The feature that stands out at this site is a tyrosine on a helix of the target, which offers a binder both an aromatic ring and a hydroxyl. Next to it, an exposed strand edge has backbone groups free to pair with a binder loop. The target is an XdhC-CoxI domain-containing protein from Clostridia, possibly only one domain of it. The binder was a nanobody.

Target sequence: MTAEIIQTILDALRNRRKVALVTLCSTDGSTPRKAGAKMLVFPEGNIMGTIGGGSLEYQAIQKALTVLDTGQAVYCTCNLDDLGMVCGGRGTVYIECFGGEI
Starting nanobody sequence: QVQLQESGGGLVQAGSSLRLACAATGSNFSDYDMGWYRQAPGKQRGMVAIITTGGELEYADSVKGRFTISRDNAKNTVYLQMNSLKPEDTATYYCHAMLLRLEGGIVYGHSYWGQGTQVTVSS

Predicted structure:
Amino acid sequence: MTAEIIQTILDALRNRRKVALVTLCSTDGSTPRKAGAKMLVFPEGNIMGTIGGGSLEYQAIQKALTVLDTGQAVYCTCNLDDLGMVCGGRGTVYIECFGGEI
Amino acid sequence: QVQLQESGGGLVQAGSSLRLACAATGSNFSDYDMGWYRQAPGKQRGMVAIITTGGELEYADSVKGRFTISRDNAKNTVYLQMNSLKPEDTATYYCHAMLLRLEGGIVYGHSYWGQGTQVTVSS
């Protein structure tokens, strides 16, 4: 998993293409993924990897698309609206852009 | 592959309702997570609503209780019912499709966008 993500970032840098890396930093509550999970988001909204699915992941994808437009990394708390979990919670994600011109 | 075409936008007064439709052409519509995104001038594109292949729903906080996403797989169409419209809902609304695949232990998502339909809400 991590090696494929790293290689994809390197390929994006070589080809002057932007990619956003989403890292799940922490959670307060039940999640299907542990902290440290990673996902790439591409400018057209394609993804590689997962941070656990559900509301957190879709909110993170939306914020990653914004980061791809601005080039500005964000550290944000996203609400976990549990579609398969028994309690609500929060996930903190860090989103950074690679590639392009800064 | 899927191609998406939105319709139903227009100019309405605050408090009004509109229904957007997104017609999909291509194969395997029922395999796509579908959604609506919007972008106002000078703003970033934002998620409005998502409906998964399994029928699970997600809404942006700003539209919860006012907007309803639905899909009709027989007609290859996703809808957004927009009630109690506000001037801040003014934006171009984009239909979105995501195809998720698990290959070699890695999740891949393929994203497709429509051309957008304008919604303008006057006070």

Residues were numbered sequentially along each chain. Structures and outcomes alike were computed, not measured: each effect came from comparing how a structure prediction model rated the interfaces.

The tyrosine is the target's Tyr58. In the starting model, the nanobody's Asp33 (CDR1) hydrogen-bonded to it and Ile50 (CDR2) packed against it, while Glu58 (CDR2) held Ser55 nearby. CDR3 supplied most of the rest. Val107 and Gly109 paired backbone to backbone with the target's Gly49 and Ile47, Leu100 lay on Ile47, Ile106 reached Met1, Glu4 and Met48, and Ser111 sat on Gly45 and Asn46. This was the first parent sequence.

The first design carried Glu56→Ile in CDR2 and Gly109→Phe in CDR3. For this variant, the predicted change in affinity was a large loss. Glu56 had made no steady contact, whereas Gly109 had paired with the target's Ile47 through its backbone. The model found no reliable placement for the variant. A bulky phenylalanine probably fits poorly where a glycine lay against the strand, though the pair was not separated. The parent sequence stayed.

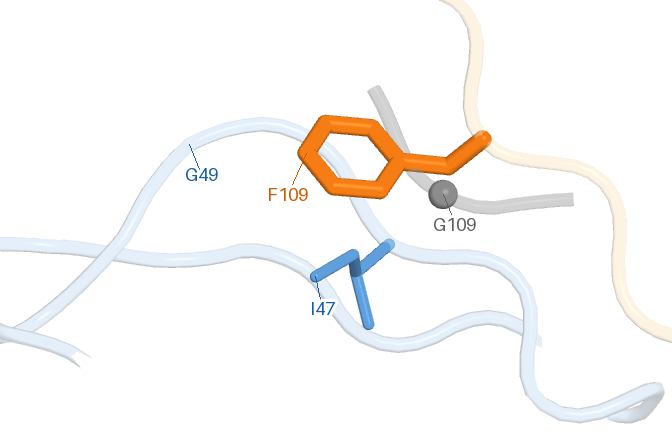
Gly109→Phe laid onto the parent pose, near the target's Ile47 and Gly49, with the old side chain in gray, the new one in orange and the target's residues in blue. Only one of the repeated predictions is pictured each time, with dashes for its possible hydrogen bonds; the text follows the consensus of the predictions, so the two can differ.

The next design combined Asp33→Met in CDR1 with Met98→Asn and Gly109→Ile in CDR3. The variant was predicted to lose much of its affinity for the target, and the parent sequence stayed. Asp33 had hydrogen-bonded to the target's Tyr58, Met98 had only grazed Gly45 and Ile47, and Gly109 had paired with Ile47. No dependable pose remained. Methionine cannot replace aspartate's hydrogen bond, which may have contributed, but three changes came together.

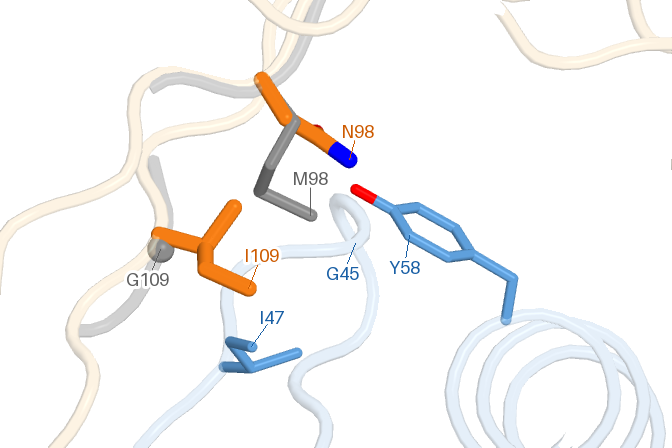
Gly109→Ile and Met98→Asn laid onto the parent pose, near the target's Gly45, Ile47 and Tyr58.

Two substitutions followed, Ile50→Leu in CDR2 and Leu100→Arg in CDR3. With them in place, the target was predicted to be engaged far better than by the parent sequence, so both were carried forward. Leu50 still packed on the target's Tyr58. Leu100 had rested on Ile47; Arg100 instead formed a salt bridge with Glu57 and both hydrogen-bonded to and packed on Tyr58. Pairing a positive charge with the target's negative one is the likelier source of the gain, although the two were not tested apart.

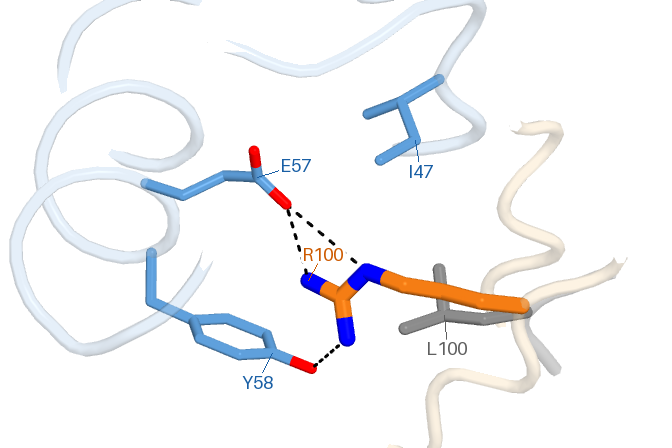
Leu100→Arg near the target's Ile47, Glu57 and Tyr58.

Leu50→Tyr in CDR2 was then joined to Gly109→Phe in CDR3. Assuming the binder acquired both, the complex was predicted to be far less stable, and neither was kept. Leu50 had packed on the target's Tyr58 and Gly109 had paired with Ile47, but the variant gave no trustworthy pose. Both new side chains are much larger than the old, so crowding is a reasonable inference; which one mattered more is unknown.

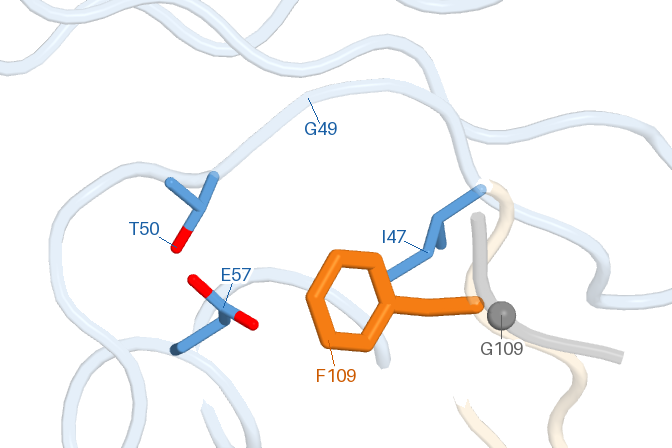
Gly109→Phe near the target's Ile47, Gly49, Thr50 and Glu57.

The next design changed Glu58→Tyr in CDR2, and Met98→Phe and Arg101→Glu in CDR3. With these applied, predicted binding stayed about flat, so the parent sequence stood. Glu58 had hydrogen-bonded to and packed on the target's Ser55; Tyr58 packed on Ser55 and Met85 instead. Phe98 kept Met98's contacts with Ile47 and Tyr58, and residue 101 touched nothing steadily before or after. Packing by the new aromatic ring may have offset the lost hydrogen bond.

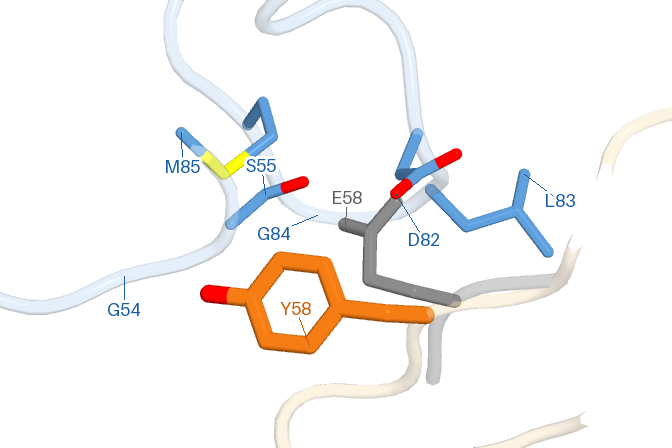
Glu58→Tyr near the target's Gly54, Ser55, Asp82, Leu83, Gly84 and Met85.

Leu50→Ile in CDR2 was combined with Gly109→Ala and Ser111→Asp in CDR3. The predicted affinity change for this variant was a large loss, and the parent sequence stayed. Ser111 had used its side chain to hydrogen-bond to the backbone of the target's Gly45 and its own backbone to bond to Asn46. No settled pose survived. Aspartate brings a negative charge close to the target's Glu44, a plausible source of repulsion, but the three changes were not isolated.

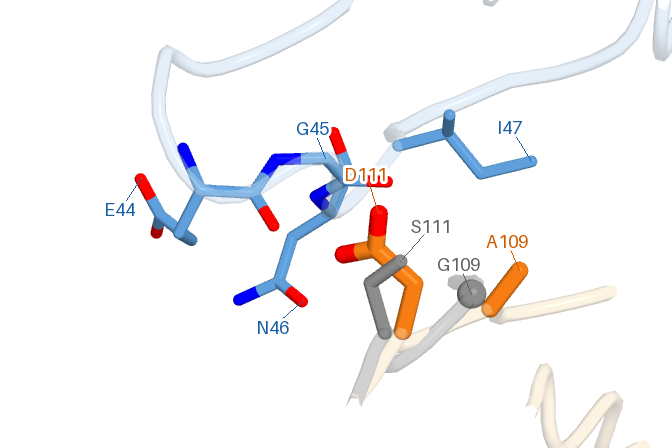
Ser111→Asp and Gly109→Ala laid onto the parent pose, near the target's Glu44, Gly45, Asn46 and Ile47.

A lighter pair came next, Asn28→Thr in CDR1 and Glu58→Tyr in CDR2. The variant was predicted to keep roughly the affinity of the parent sequence, which was retained. Residue 28 made no steady contact in either form. Tyr58 packed on the target's Gly54, Ser55 and Met85, in place of Glu58's hydrogen bond and packing at Ser55. As before, a larger contact surface may have balanced the lost polar contact.

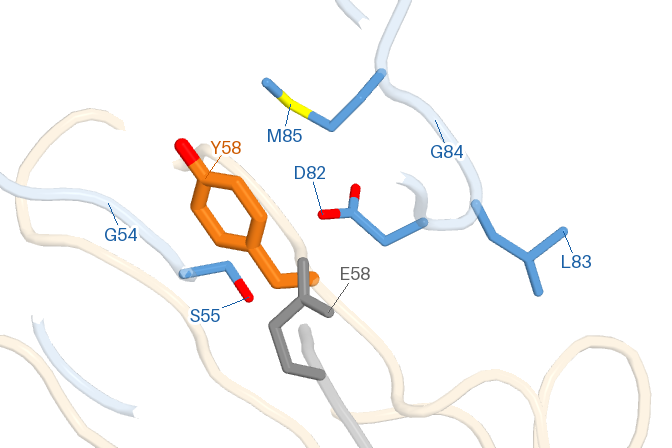
Glu58→Tyr near the target's Gly54, Ser55, Asp82, Leu83, Gly84 and Met85.

Arg100→Pro and Ser111→Asp, both in CDR3, made up the next design. With them in place, the target was predicted to be engaged far worse than by the parent sequence, which stayed. Arg100 had bridged to the target's Glu57 and held Tyr58, while Ser111 had bonded to Gly45 and Asn46. The model could not place the variant reliably. Proline has no charge to offer Glu57, a likely cost, though the aspartate may share the blame.

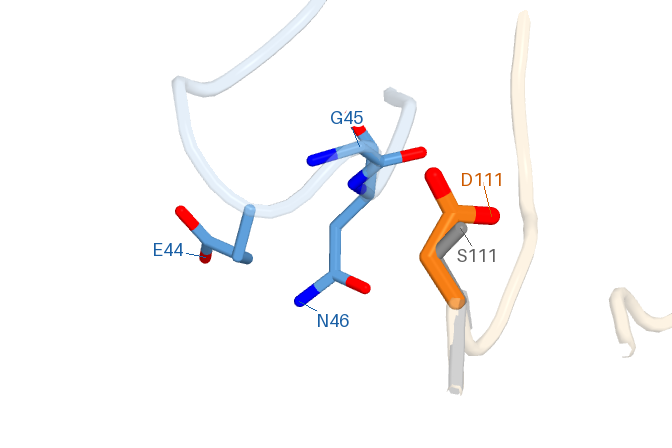
Ser111→Asp laid onto the parent pose, near the target's Glu44, Gly45 and Asn46.

Next came Leu50→Phe in CDR2 with Gly105→Leu in CDR3. Assuming the binder acquired both, the complex was predicted to be less stable, and the parent sequence stayed. Phe50 packed on the target's Ser55 as well as Tyr58, which Leu50 had already covered. Leu105 made no steady contact, where Gly105 had brushed Met1. The contacts do not account for the loss; the extra bulk at position 50 is one possibility.

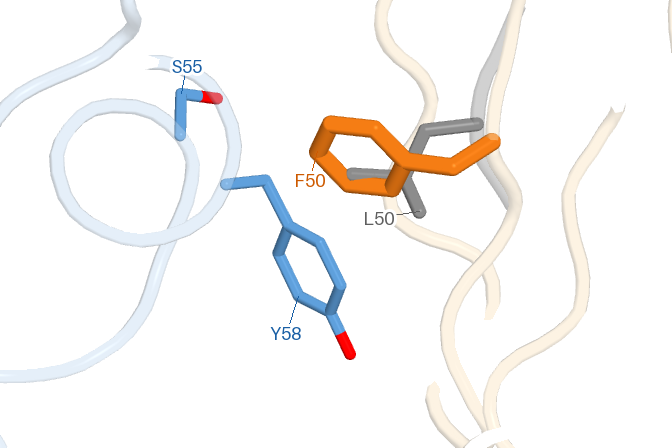
Leu50→Phe near the target's Ser55 and Tyr58.

Another design joined Leu50→Ile and Leu57→Pro in CDR2 to Arg100→Pro in CDR3. With all three applied, binding was predicted to fall sharply, and none was kept. Leu50 had packed on the target's Tyr58, Leu57 had touched nothing steadily, and Arg100 had bridged to Glu57. No dependable pose was found. Losing the arginine's charge is a likely contributor, but a new proline in CDR2 could also have disturbed the binder itself.

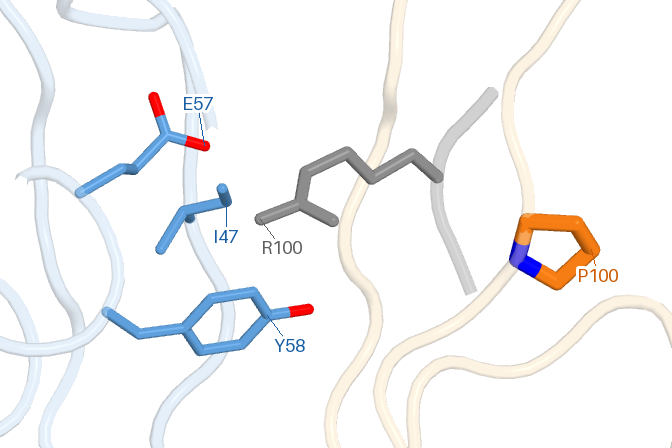
Arg100→Pro laid onto the parent pose, near the target's Ile47, Glu57 and Tyr58.

Three CDR3 substitutions came together next: Arg100→Tyr, Tyr108→Ala and Gly109→Ala. For this variant, the predicted affinity change was a large loss, so the parent sequence stayed. Arg100 had bridged to the target's Glu57, Tyr108 had packed on Met48, and Gly109 had paired with Ile47. The pose became unreliable. Tyrosine is aromatic but carries no positive charge for Glu57, and alanine removes most of the surface at 108; their separate costs are unknown.

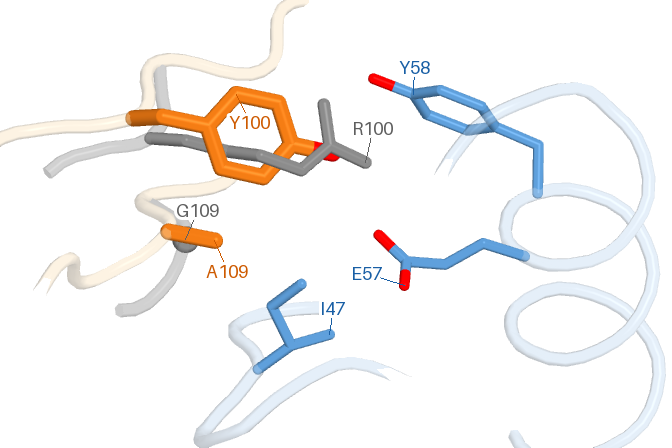
Arg100→Tyr and Gly109→Ala laid onto the parent pose, near the target's Ile47, Glu57 and Tyr58.

Leu50→Phe in CDR2 was then tried with Arg100→Thr and Val107→Asn in CDR3. The variant was predicted to lose much of its affinity, and the parent sequence stayed. Beyond the contacts of Leu50 and Arg100, Val107 had paired with the target's Gly49 and packed on Thr50. No secure pose emerged. Threonine is short and uncharged, so it could not have kept the salt bridge to Glu57, but the other two changes may also have hurt.

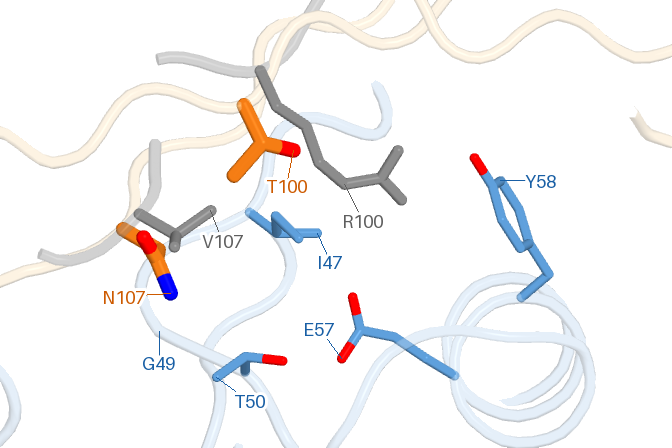
Val107→Asn and Arg100→Thr near the target's Ile47, Gly49, Thr50, Glu57 and Tyr58.

The next CDR3 set was Met98→Phe, Val107→Trp and Ser111→Gln. With it in place, the target was predicted to be engaged worse than by the parent sequence, which stayed. Phe98 added the target's Ile61 to its contacts, Trp107 kept its backbone pairing with Gly49, and Gln111 gained a hydrogen bond to Gln62. Yet the whole pose shifted, and Arg100 no longer packed on Tyr58. The large tryptophan may have forced that shift, so local gains did not add up to a better interface.

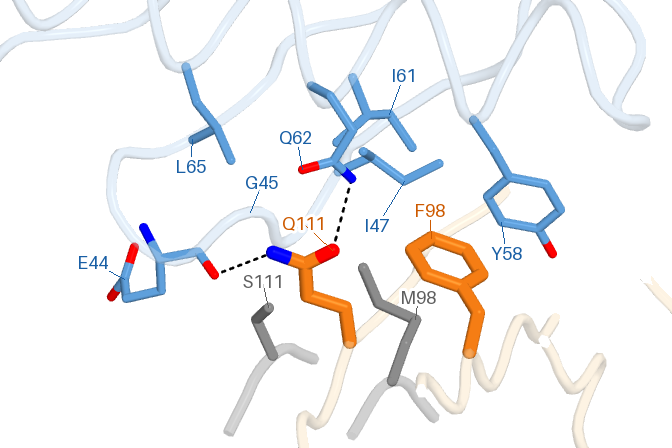
Ser111→Gln and Met98→Phe near the target's Glu44, Gly45, Ile47, Tyr58, Ile61, Gln62 and Leu65.

Glu58→Asp in CDR2 was paired with Val107→Ile and Ser111→His in CDR3. Assuming the binder acquired all three, the complex was predicted to be less stable, and the parent sequence stayed. Asp58 and Ile107 kept the contacts of the residues they replaced. His111 turned its side-chain hydrogen bond from the backbone of the target's Gly45 to that of Glu44, where framework Trp113 lost its own. These contacts do not clearly explain the decline.

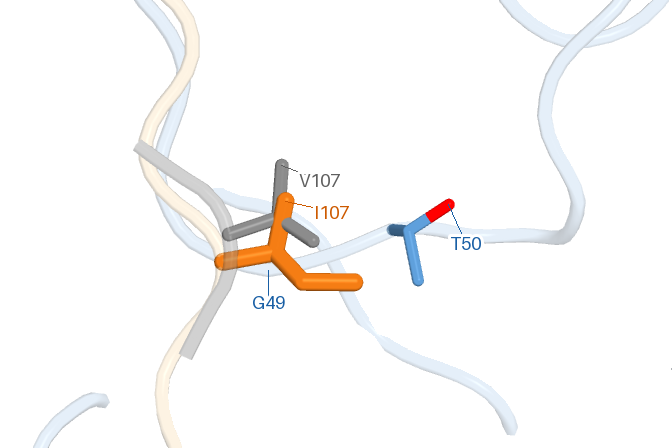
Val107→Ile near the target's Gly49 and Thr50.

Leu50→Ile and Glu58→Tyr in CDR2 were joined to Met98→Phe in CDR3. With these applied, binding was predicted to go up, and all three were carried forward. Ile50 and Phe98 kept the contacts of the side chains they replaced. Tyr58 packed on the target's Gly54, Ser55 and Tyr58, and its side chain hydrogen-bonded to the backbone of Ser55. Tyrosine can offer a ring and a polar group at once, which may have helped, though no single change can be credited.

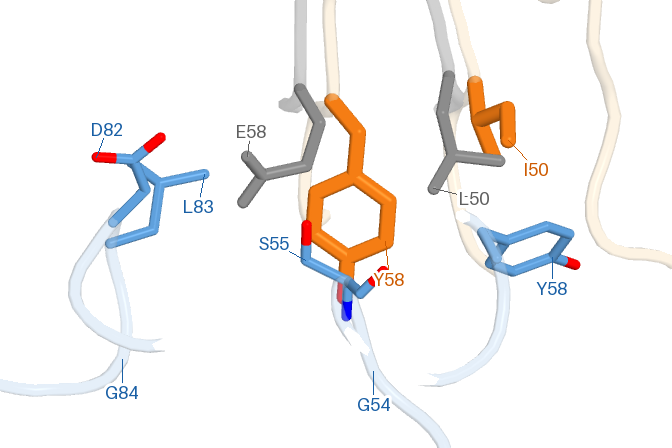
Glu58→Tyr and Leu50→Ile near the target's Gly54, Ser55, Tyr58, Asp82, Leu83 and Gly84.

The last design carried Tyr58→Ile in CDR2, with His110→Lys and Ser111→Met in CDR3. The predicted affinity change was close to nil, so the parent sequence stayed. Ile58 kept the packing but not the hydrogen bond to Ser55. Lys110 packed on the target's Asn46, and Met111 reached Ile61 while giving up the side-chain bond to Gly45. New nonpolar packing may have made up for the lost polar contacts.

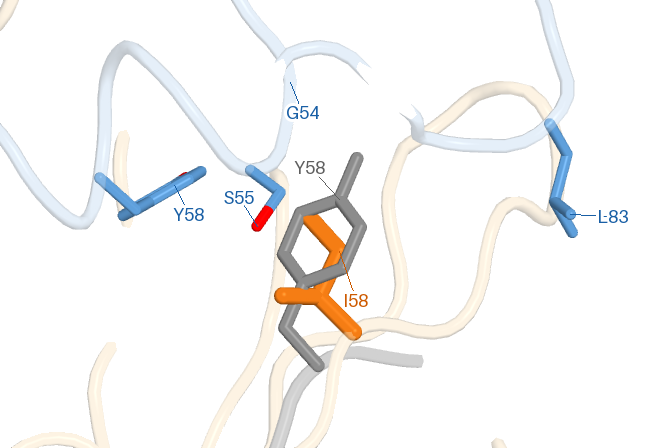
Tyr58→Ile near the target's Gly54, Ser55, Tyr58 and Leu83.

The best design overall was therefore the parent sequence of that last comparison, predicted to bind far better than the start. It differed from the start by Glu58→Tyr, Met98→Phe and Leu100→Arg; position 50 had returned to isoleucine.

Final nanobody sequence: QVQLQESGGGLVQAGSSLRLACAATGSNFSDYDMGWYRQAPGKQRGMVAIITTGGELYYADSVKGRFTISRDNAKNTVYLQMNSLKPEDTATYYCHAFLRRLEGGIVYGHSYWGQGTQVTVSS

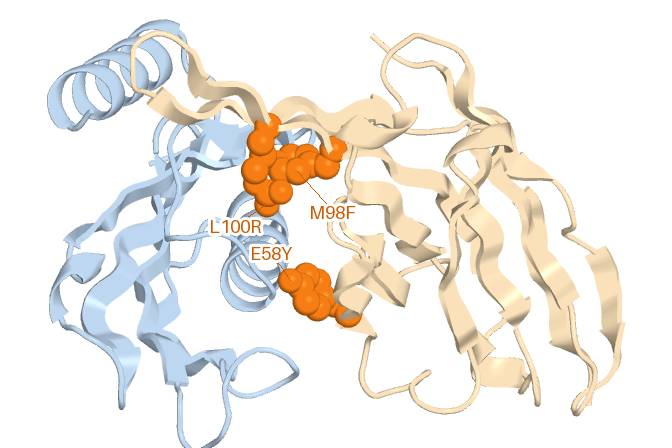
The whole final complex, with the target in pale blue, the binder in pale orange and the side chains that differ from the start shown as orange spheres.

The predictions favor a binder that surrounds the target's Tyr58 and pairs with its strand edge. At binder position 100, they favor arginine, whose positive charge meets the target's Glu57; proline, tyrosine and threonine all appeared in much weaker designs, always with other changes. Position 50 suits a mid-sized aliphatic side chain: isoleucine and leucine both served, while designs with phenylalanine or tyrosine fared worse. Position 98 accepts methionine or phenylalanine against Ile47 and Tyr58. Position 58 is tolerant, since glutamate, tyrosine and isoleucine all held up, with tyrosine in the best design.

Glycine at 109 is the safest choice beside Ile47, as every design that replaced it was predicted to be far worse, though never by that change alone. Valine at 107 is also best left in place. At 111, serine fits well and methionine was tolerated in one combination, but aspartate is best avoided near Glu44. Asp33 and Tyr108 look worth keeping, on thinner evidence. More contacts did not guarantee a better prediction: preserving the overall pose mattered too.